# Fitting a helical minibinder to a bacterial sigma factor

Helical protein surfaces pose an awkward chemical problem when greasy and charged side chains lie close together. A binder has to cover leucines, isoleucines and aromatic rings while leaving the neighbouring lysines and arginines either a partner or access to water. The target here, a bacterial RNA polymerase sigma factor of the sigma-70 family, offers just such a mixture.

Target sequence: MDLKDFWKLFVKGDKDAFRRIYEAHSDALYAYGINLGGDHDQVLDCIHDLFVHLYGNHKISENVNIRAYLLASLRRRLFKLRKTAEETVVKEGDVEVEESAEVGLITRETEQIAWERLKEGINRLPKRQREILHLRYTLDLSYPEVAKVMNINIETCRKLSYRAIKLLKADLETITYLVIVFSLFF

The starting design is a minibinder of 65 residues, folded into three helices.

Starting sequence: SIREQIIEVAERIEELRKELEKIPDEDSEEYFETMDELLKAVFTWLRLWFEYFGPNEDYEFFLNF

Structure prediction before any mutation:
Amino acid sequence: MDLKDFWKLFVKGDKDAFRRIYEAHSDALYAYGINLGGDHDQVLDCIHDLFVHLYGNHKISENVNIRAYLLASLRRRLFKLRKTAEETVVKEGDVEVEESAEVGLITRETEQIAWERLKEGINRLPKRQREILHLRYTLDLSYPEVAKVMNINIETCRKLSYRAIKLLKADLETITYLVIVFSLFF
Amino acid sequence: SIREQIIEVAERIEELRKELEKIPDEDSEEYFETMDELLKAVFTWLRLWFEYFGPNEDYEFFLNF
Repeated sequence: MDLKDFWKLFVKGDKDAFRRIYEAHSDALYAYGINLGGDHDQVLDCIHDLFVHLYGNHKISENVNIRAYLLASLRRRLFKLRKTAEETVVKEGDVEVEESAEVGLITRETEQIAWERLKEGINRLPKRQREILHLRYTLDLSYPEVAKVMNINIETCRKLSYRAIKLLKADLETITYLVIVFSLFF
Repeated sequence: SIREQIIEVAERIEELRKELEKIPDEDSEEYFETMDELLKAVFTWLRLWFEYFGPNEDYEFFLNF
């Protein structure tokens, strides 16, 4: 049975369809929620609320791009929550993501340094550029799907992606060399 | 096998890198599309690496950022 068939049952209130749709998408939704700046509990609560809202909701079309629809819905819910938080907090900046991974296995120290530089580059990107990279490359969405999720036109989406790629170019060149060299000896 | 896929993706990455060297205008549509394919290949390689070698905190960032 195809996920599209389960979606039709899900919007009609079928319990097995609910479980199937949730299991197929929960990991991607969670990863995206974290990318948008939600914490663990906020993201899980938003995912739960999203599925409860959609479950058995006959007003929702049976013919949607399920993945893009769920991601767009999560984005909207998290932005609503963040808007409320922004009204109470001046600005904490983006998270201090770089908690030191103080104890790591240093079997490939040079490779680890290169990946750390790419990670730092990604963290320095403007938020919308980082979001596009996540959707496009981590979640493997097409540009039309990314545009739909972020509610922007495709040309804007491609332009923001282009800007992000330009900022990462040197780090990507380093990483590609290391990947190629490693694979020759792998 | 996952090992074979890692090698195949690395070869694809090398092909794309060589293609980029032949594109003189870094502002062209062709350059962007080739970089886009290169990034897709790099992230595919990371997912395969993660699957083959198991969880790694350093690589987990790229799957969840």

Structures and effects on binding all come from prediction, so treat them as plausible estimates and not as measurements.

The binder's first helix lies against the target's C-terminal end, near Ile180 and Phe186. Its second crosses target Tyr137 and Ile165, and its third runs past target Trp115 and Ile122. Each trial makes one or more substitutions in the parent, meaning the best design so far, and is compared with it.

## Trial 1: D36L

With D36L, predicted affinity holds steady, and the parent stays. Asp36, in the binder's second helix, forms a salt bridge with target Arg136 and hydrogen bonds to Tyr137 and Tyr143. Leucine gives these up and rests against target Ile165. Polar bonds are paid for by shedding water, which may be why a hydrophobic contact can stand in for them.

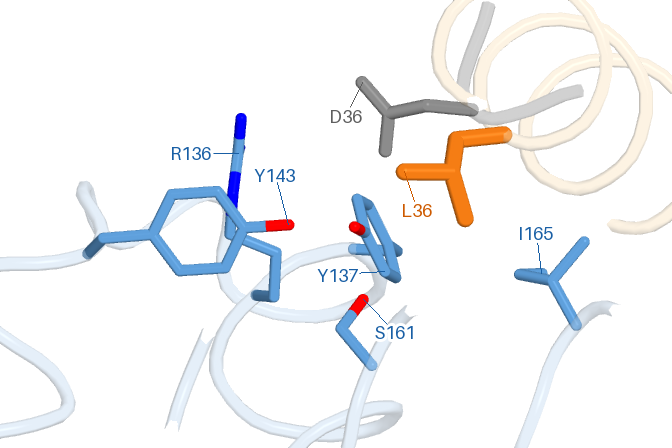
D36L beside target Arg136, Tyr137, Tyr143 and Ile165, with the old side chain gray, the new one orange and target residues blue. Throughout, dashed lines are the polar contacts of just the one model drawn; the text follows the consensus of the predictions, so the two can differ.

## Trial 2: E33F

E33F scores level with the parent and is set aside. Binder Glu33, one turn earlier on that helix, pairs with target Arg158, whereas phenylalanine finds no lasting partner. Binder Glu29 loses its salt bridge to the same arginine, suggesting that these charge pairs contribute little.

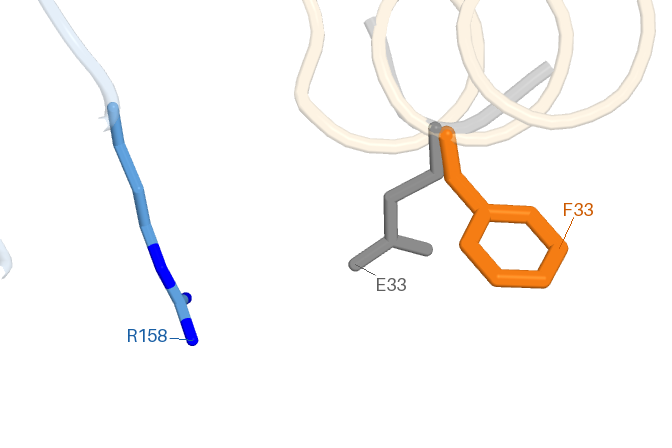
E33F with target Arg158.

## Trial 3: R3N + F65G

The predicted effect of R3N + F65G is negative, so the pair is dropped. Near the binder's N-terminus, Asn3 still touches target Phe186 but lacks the arginine's hydrogen bond to its backbone. At the other end, binder Phe65 sits among target Ile122, Arg130, Leu133 and His134, with a backbone hydrogen bond to Asn35. Glycine loses all of this. Removing a well-surrounded ring seems the likelier cause, though the substitutions are not tested separately.

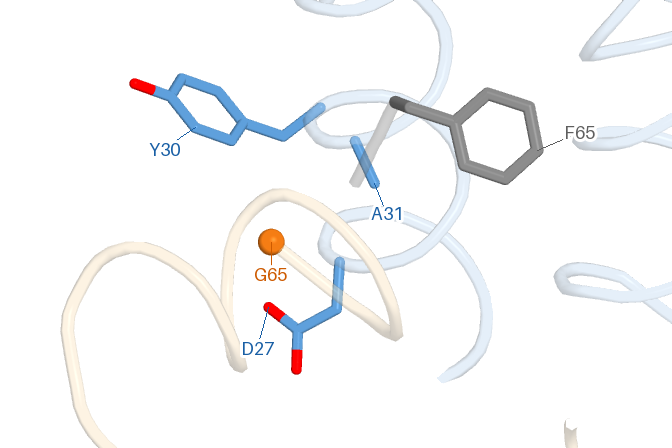
F65G near target Asp27, Tyr30 and Ala31, with the old binder laid onto the new pose.

## Trial 4: D36I

D36I makes no appreciable difference to predicted affinity and is not kept. Isoleucine sacrifices the binder aspartate's polar bonds and lies against target Tyr137 and Ile165. As with leucine, hydrophobic contact appears to be a fair exchange here.

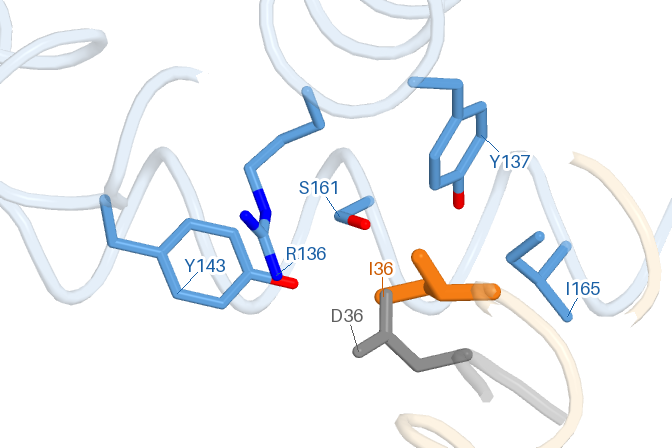
D36I among target Arg136, Tyr137, Tyr143 and Ile165.

## Trial 5: I13L + L46V

The design carrying I13L + L46V ties with the parent in the prediction, and the parent stands. In the binder's first helix, Ile13 contacts target Thr176 and Ile180, while leucine shifts to Val179. In the second helix, the smaller Val46 still reaches target Trp115. Both positions keep a nonpolar partner, which plausibly explains the tolerance.

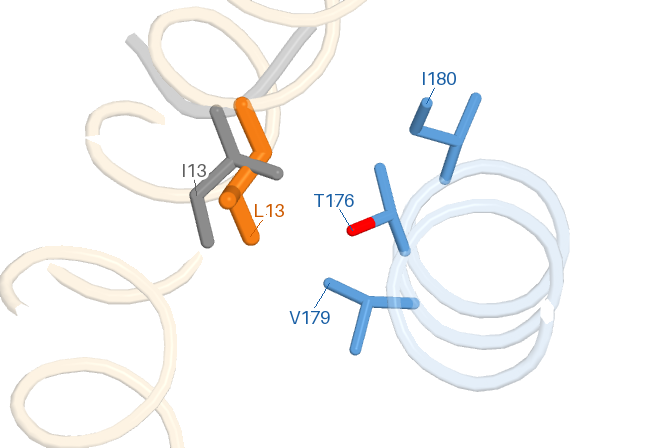
I13L with target Thr176, Val179 and Ile180.

## Trial 6: I13L + F32E

For I13L + F32E, the predicted effect is neutral, and neither is retained. This time binder Leu13 leans on target Ile180. Phe32, early in the binder's second helix, spreads across target Tyr143, Arg158, Ser161, Tyr162 and Ile165, of which glutamate keeps only Tyr162. The contacts do not readily explain why losing so much costs so little.

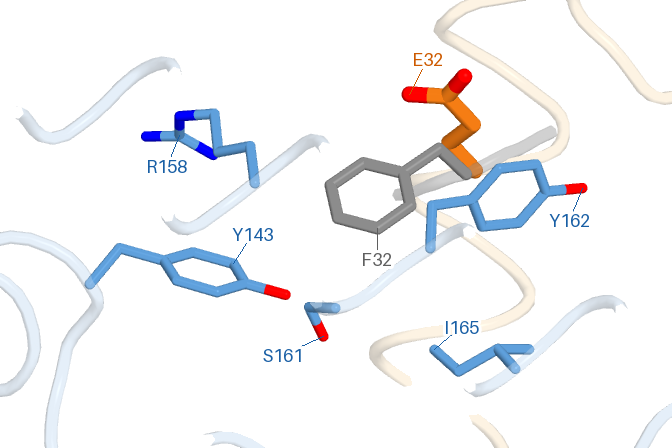
F32E facing target Tyr143, Arg158, Ser161, Tyr162 and Ile165.

## Trial 7: I7V

Predicted affinity barely moves with I7V, so the parent is unchanged. Ile7, in the binder's first helix, rests on target Phe186, and the shorter valine only grazes it. That phenylalanine is the last residue of the target chain and has other binder neighbours, so this contact is probably dispensable.

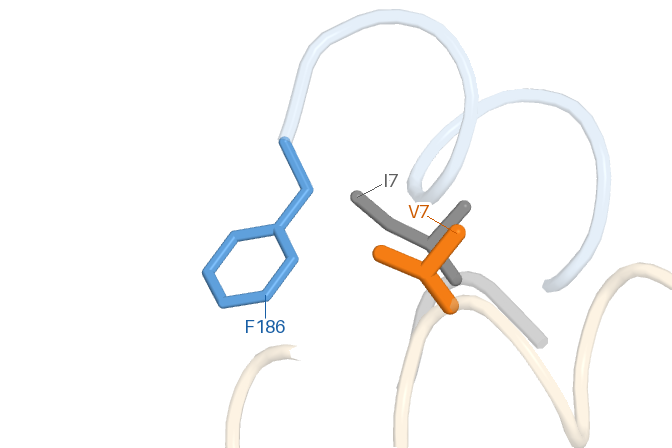
I7V next to target Phe186.

## Trial 8: Y59Q

Y59Q scores about the same as the parent and goes no further. Tyr59, in the binder's third helix, hydrogen bonds to target Glu111 and lies against Trp115. Glutamine holds on to neither. The tryptophan also meets binder Trp45, Leu46 and Phe62, which may make the tyrosine redundant.

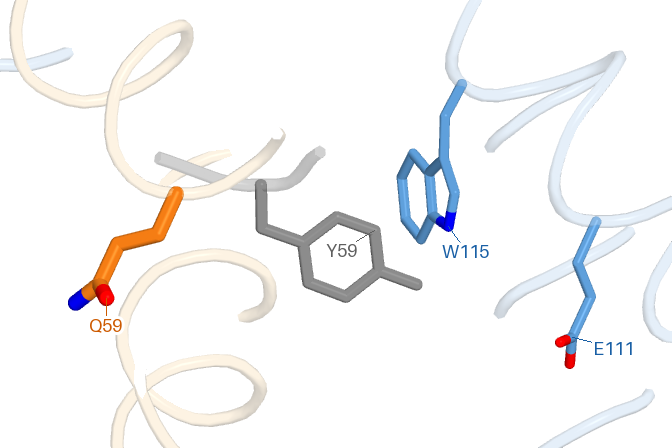
Y59Q with target Glu111 and Trp115.

## Trial 9: I13P + Y59R

Predicted affinity falls with I13P + Y59R, and the parent remains. Binder Pro13 only brushes target Thr176 and Val179, while binder Arg59 loses the tyrosine's contacts with target Glu111 and Trp115. Glutamine lost those without penalty, so suspicion rests on the proline, which lacks the backbone hydrogen a helix needs. A cost from the arginine's charge cannot be excluded.

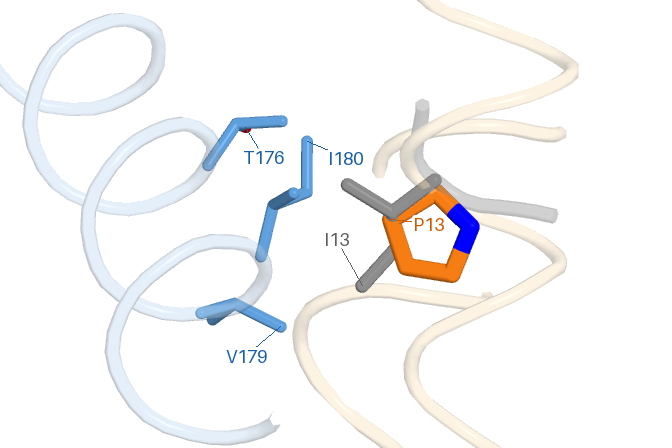
I13P near target Thr176, Val179 and Ile180.

## Trial 10: E14K

E14K has a negligible predicted effect and is not adopted here. Glutamate and lysine at this spot in the binder's first helix both touch target Ile180, presumably through their hydrocarbon stems. Nearby, binder Arg17 gains hydrogen bonds to target Thr176 and the backbone of Glu173, without evident benefit.

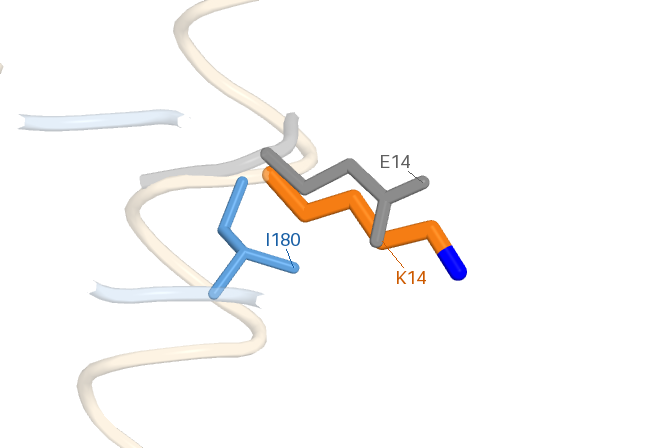
E14K beside target Ile180.

## Trial 11: R3M + L63Y

Together, R3M + L63Y leave predicted affinity where it was, and both are discarded. Binder Met3 loses the hydrogen bond to target Phe186 and scarcely reaches it. In the binder's third helix, Tyr63 settles on target Thr138, which leucine only skimmed. A gain could be masking a loss, but tolerating the removal of Arg3 fits the idea that Phe65 mattered more in trial 3.

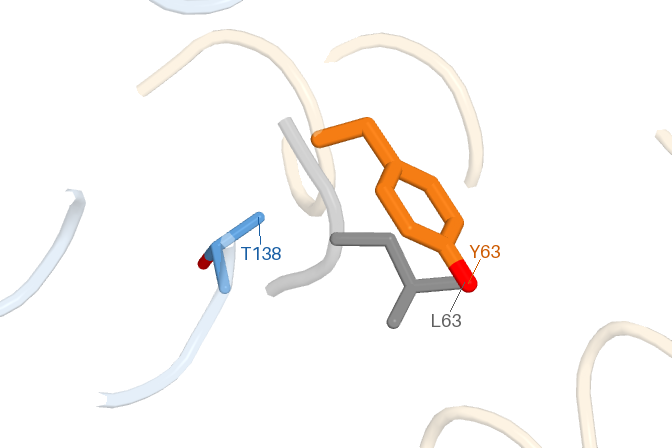
L63Y with target Thr138.

## Trial 12: E57D

E57D scores on a par with the parent, which stays in place. Glu57, in the binder's third helix, has only a glancing contact with target Ala101, and the shorter aspartate has no consistent contact. The charge is preserved, and there seems to be little else to lose.

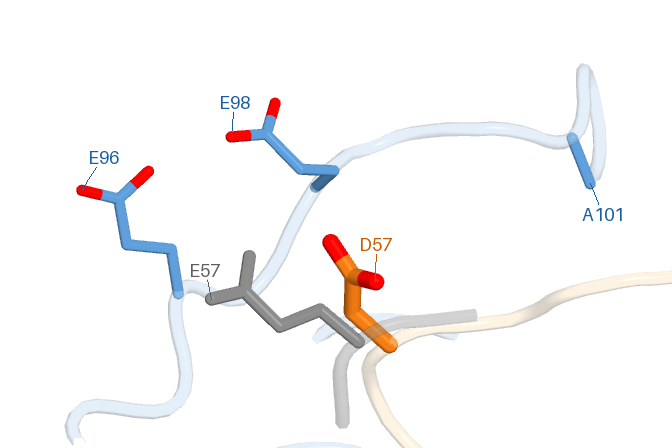
E57D with target Glu96, Glu98 and Ala101.

## Trial 13: M35V

The predicted effect of M35V is essentially nil, so methionine stays. Both side chains reach from the binder's second helix to target Ile165. A small hydrophobic group apparently serves this contact as well as a long, flexible one.

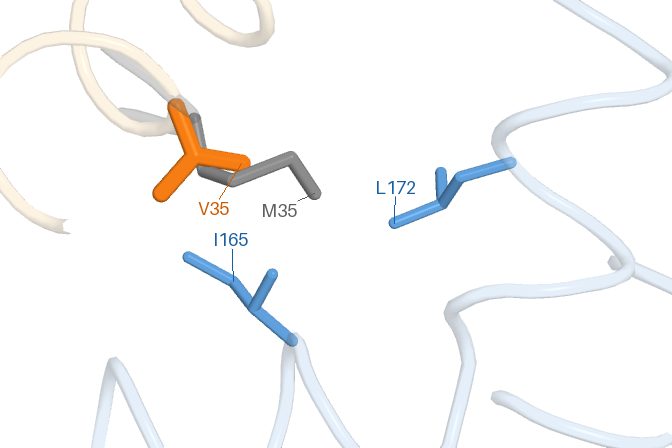
M35V near target Ile165 and Leu172.

## Trial 14: F32Y + F61L

With F32Y + F61L, the design scores neither above nor below the parent and is passed over. Binder Tyr32 adds hydrogen bonds to target Tyr143 and Ser161, as its hydroxyl allows. In the third helix, binder Leu61 gives up the phenylalanine's close fit against target Lys119, Ile122 and Asn123. The changes may cancel, or both may be minor.

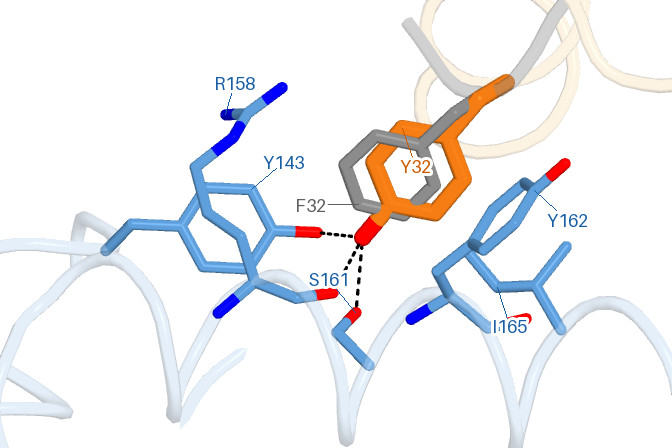
F32Y among target Tyr143, Arg158, Ser161, Tyr162 and Ile165.

## Trial 15: D58Y

Predicted affinity is flat after D58Y, and the substitution is left behind. Asp58, in the binder's third helix, touches target Gln112 and sits near the like charge of Glu116. Tyrosine removes that repulsion, hydrogen bonds to Glu116 and extends onto Trp115 and Lys119. However, binder Phe62 loses its backbone hydrogen bond to target Thr138, possibly offsetting the gain.

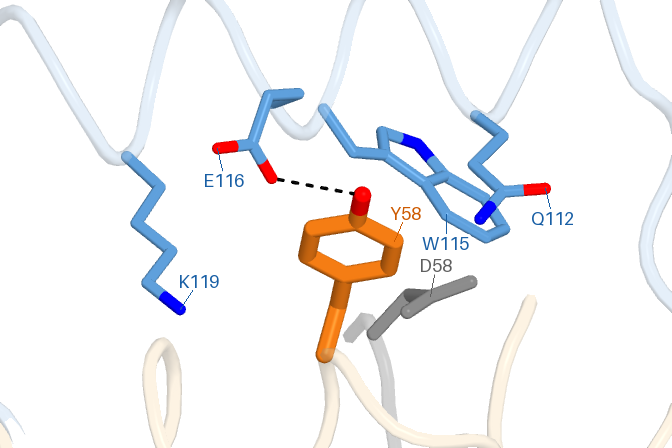
D58Y with target Gln112, Trp115, Glu116 and Lys119.

## Trial 16: R17F

R17F brings no real change in predicted affinity, so the parent carries on. Arg17, in the binder's first helix, hardly reaches target Thr176 and Ile180, whereas phenylalanine lies against Glu173 and Thr176. Meanwhile binder Phe62 slips away from target Leu118 and Lys119, so contact may simply be redistributed.

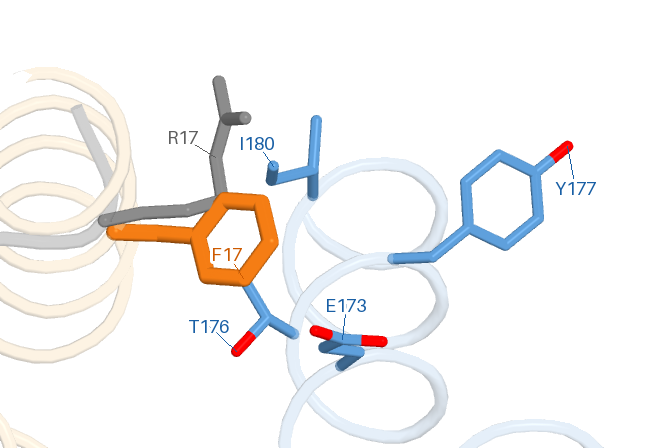
R17F near target Glu173, Thr176, Tyr177 and Ile180.

## Trial 17: N64Y

With N64Y, predicted affinity rises, and this design becomes the parent. Asn64, at the end of the binder's third helix, makes only faint contacts around target Ala31, Ile34 and His134. Tyrosine lies against target Tyr30, Ala31 and Ile34, a largely nonpolar patch that suits a broad ring. Binder Leu63 also settles onto target Ala31 and gains a backbone hydrogen bond to His134. The benefit probably comes from covering this patch and seating the helix end more firmly.

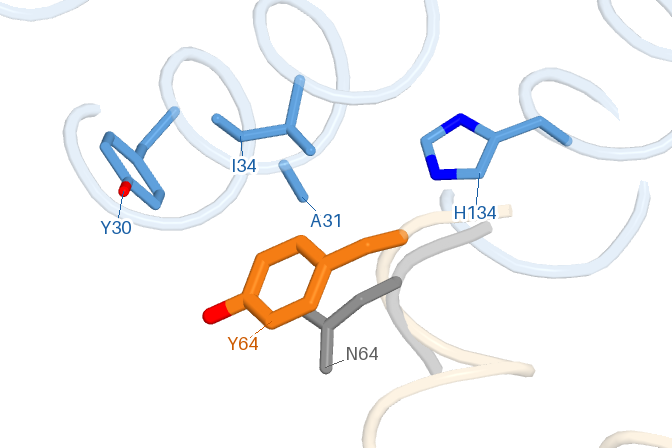
N64Y with target Tyr30, Ala31, Ile34 and His134.

## Trial 18: E14K + L39M

E14K + L39M scores above the Tyr64 parent, and both substitutions are carried forward. Binder Lys14 still touches target Ile180, and binder Arg17 again hydrogen bonds to target Glu173 and Thr176. In the second helix, Met39 keeps the leucine's contacts with target Tyr137, Ile165 and Leu172 and also reaches Leu133. Its longer, flexible chain may fill this hydrophobic hollow better. E14K alone was neutral on the earlier parent, which points toward methionine, but L39M is never tested by itself.

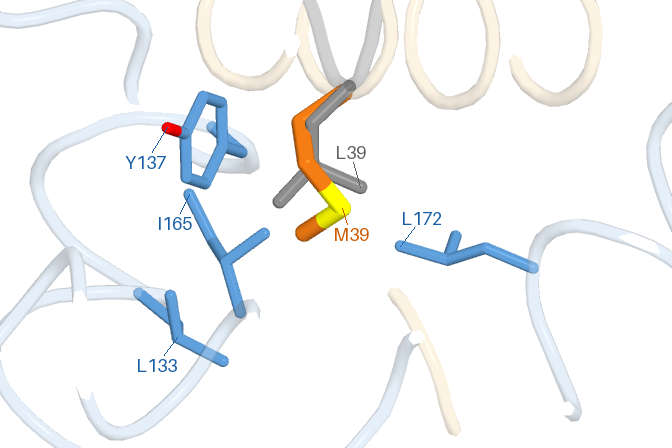
L39M among target Leu133, Tyr137, Ile165 and Leu172.

## The resulting design

The best design overall is E14K + L39M + N64Y. It scores above the starting design, and its interface is predicted with confidence.

Final sequence: SIREQIIEVAERIKELRKELEKIPDEDSEEYFETMDELMKAVFTWLRLWFEYFGPNEDYEFFLYF

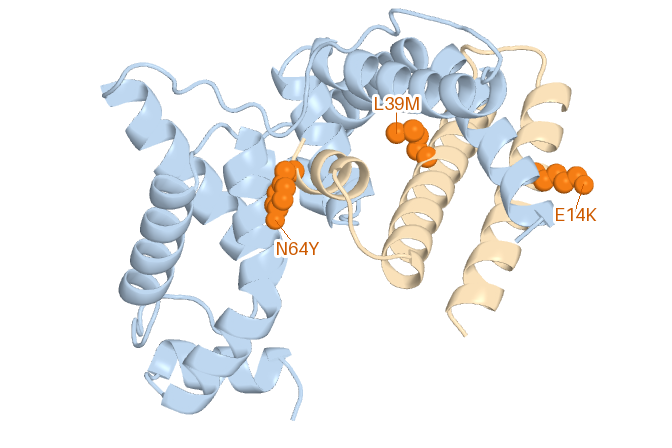
The whole final complex, with the target pale blue, the binder pale orange and the side chains that differ from the start as orange spheres.

## What this target wants

The predictions favor hydrophobic coverage around the binder's C-terminus. The clearest evidence is for tyrosine at binder position 64, against target Tyr30, Ala31 and Ile34. Beside it, Phe65 appears worth keeping against target Ile122, Leu133 and His134. Binder Phe62, never substituted, covers target Trp115, Leu118 and Ile122.

In the second helix, binder position 39 seems to suit a long nonpolar side chain reaching toward target Leu133. The favored design has methionine there, together with Lys14. Position 13 in the first helix accommodates isoleucine or leucine against the target's last helix.

Elsewhere the predictions are permissive. The salt bridges from binder positions 33 and 36 can go, and new hydrogen bonds from positions 32 and 58 bring no net gain in the designs tried. The changes to avoid are proline within the first helix and glycine in place of the terminal phenylalanine, though each is judged alongside a second substitution. Overall, the predictions favor intact helices and side chains that reach nonpolar target surface the binder has left uncovered.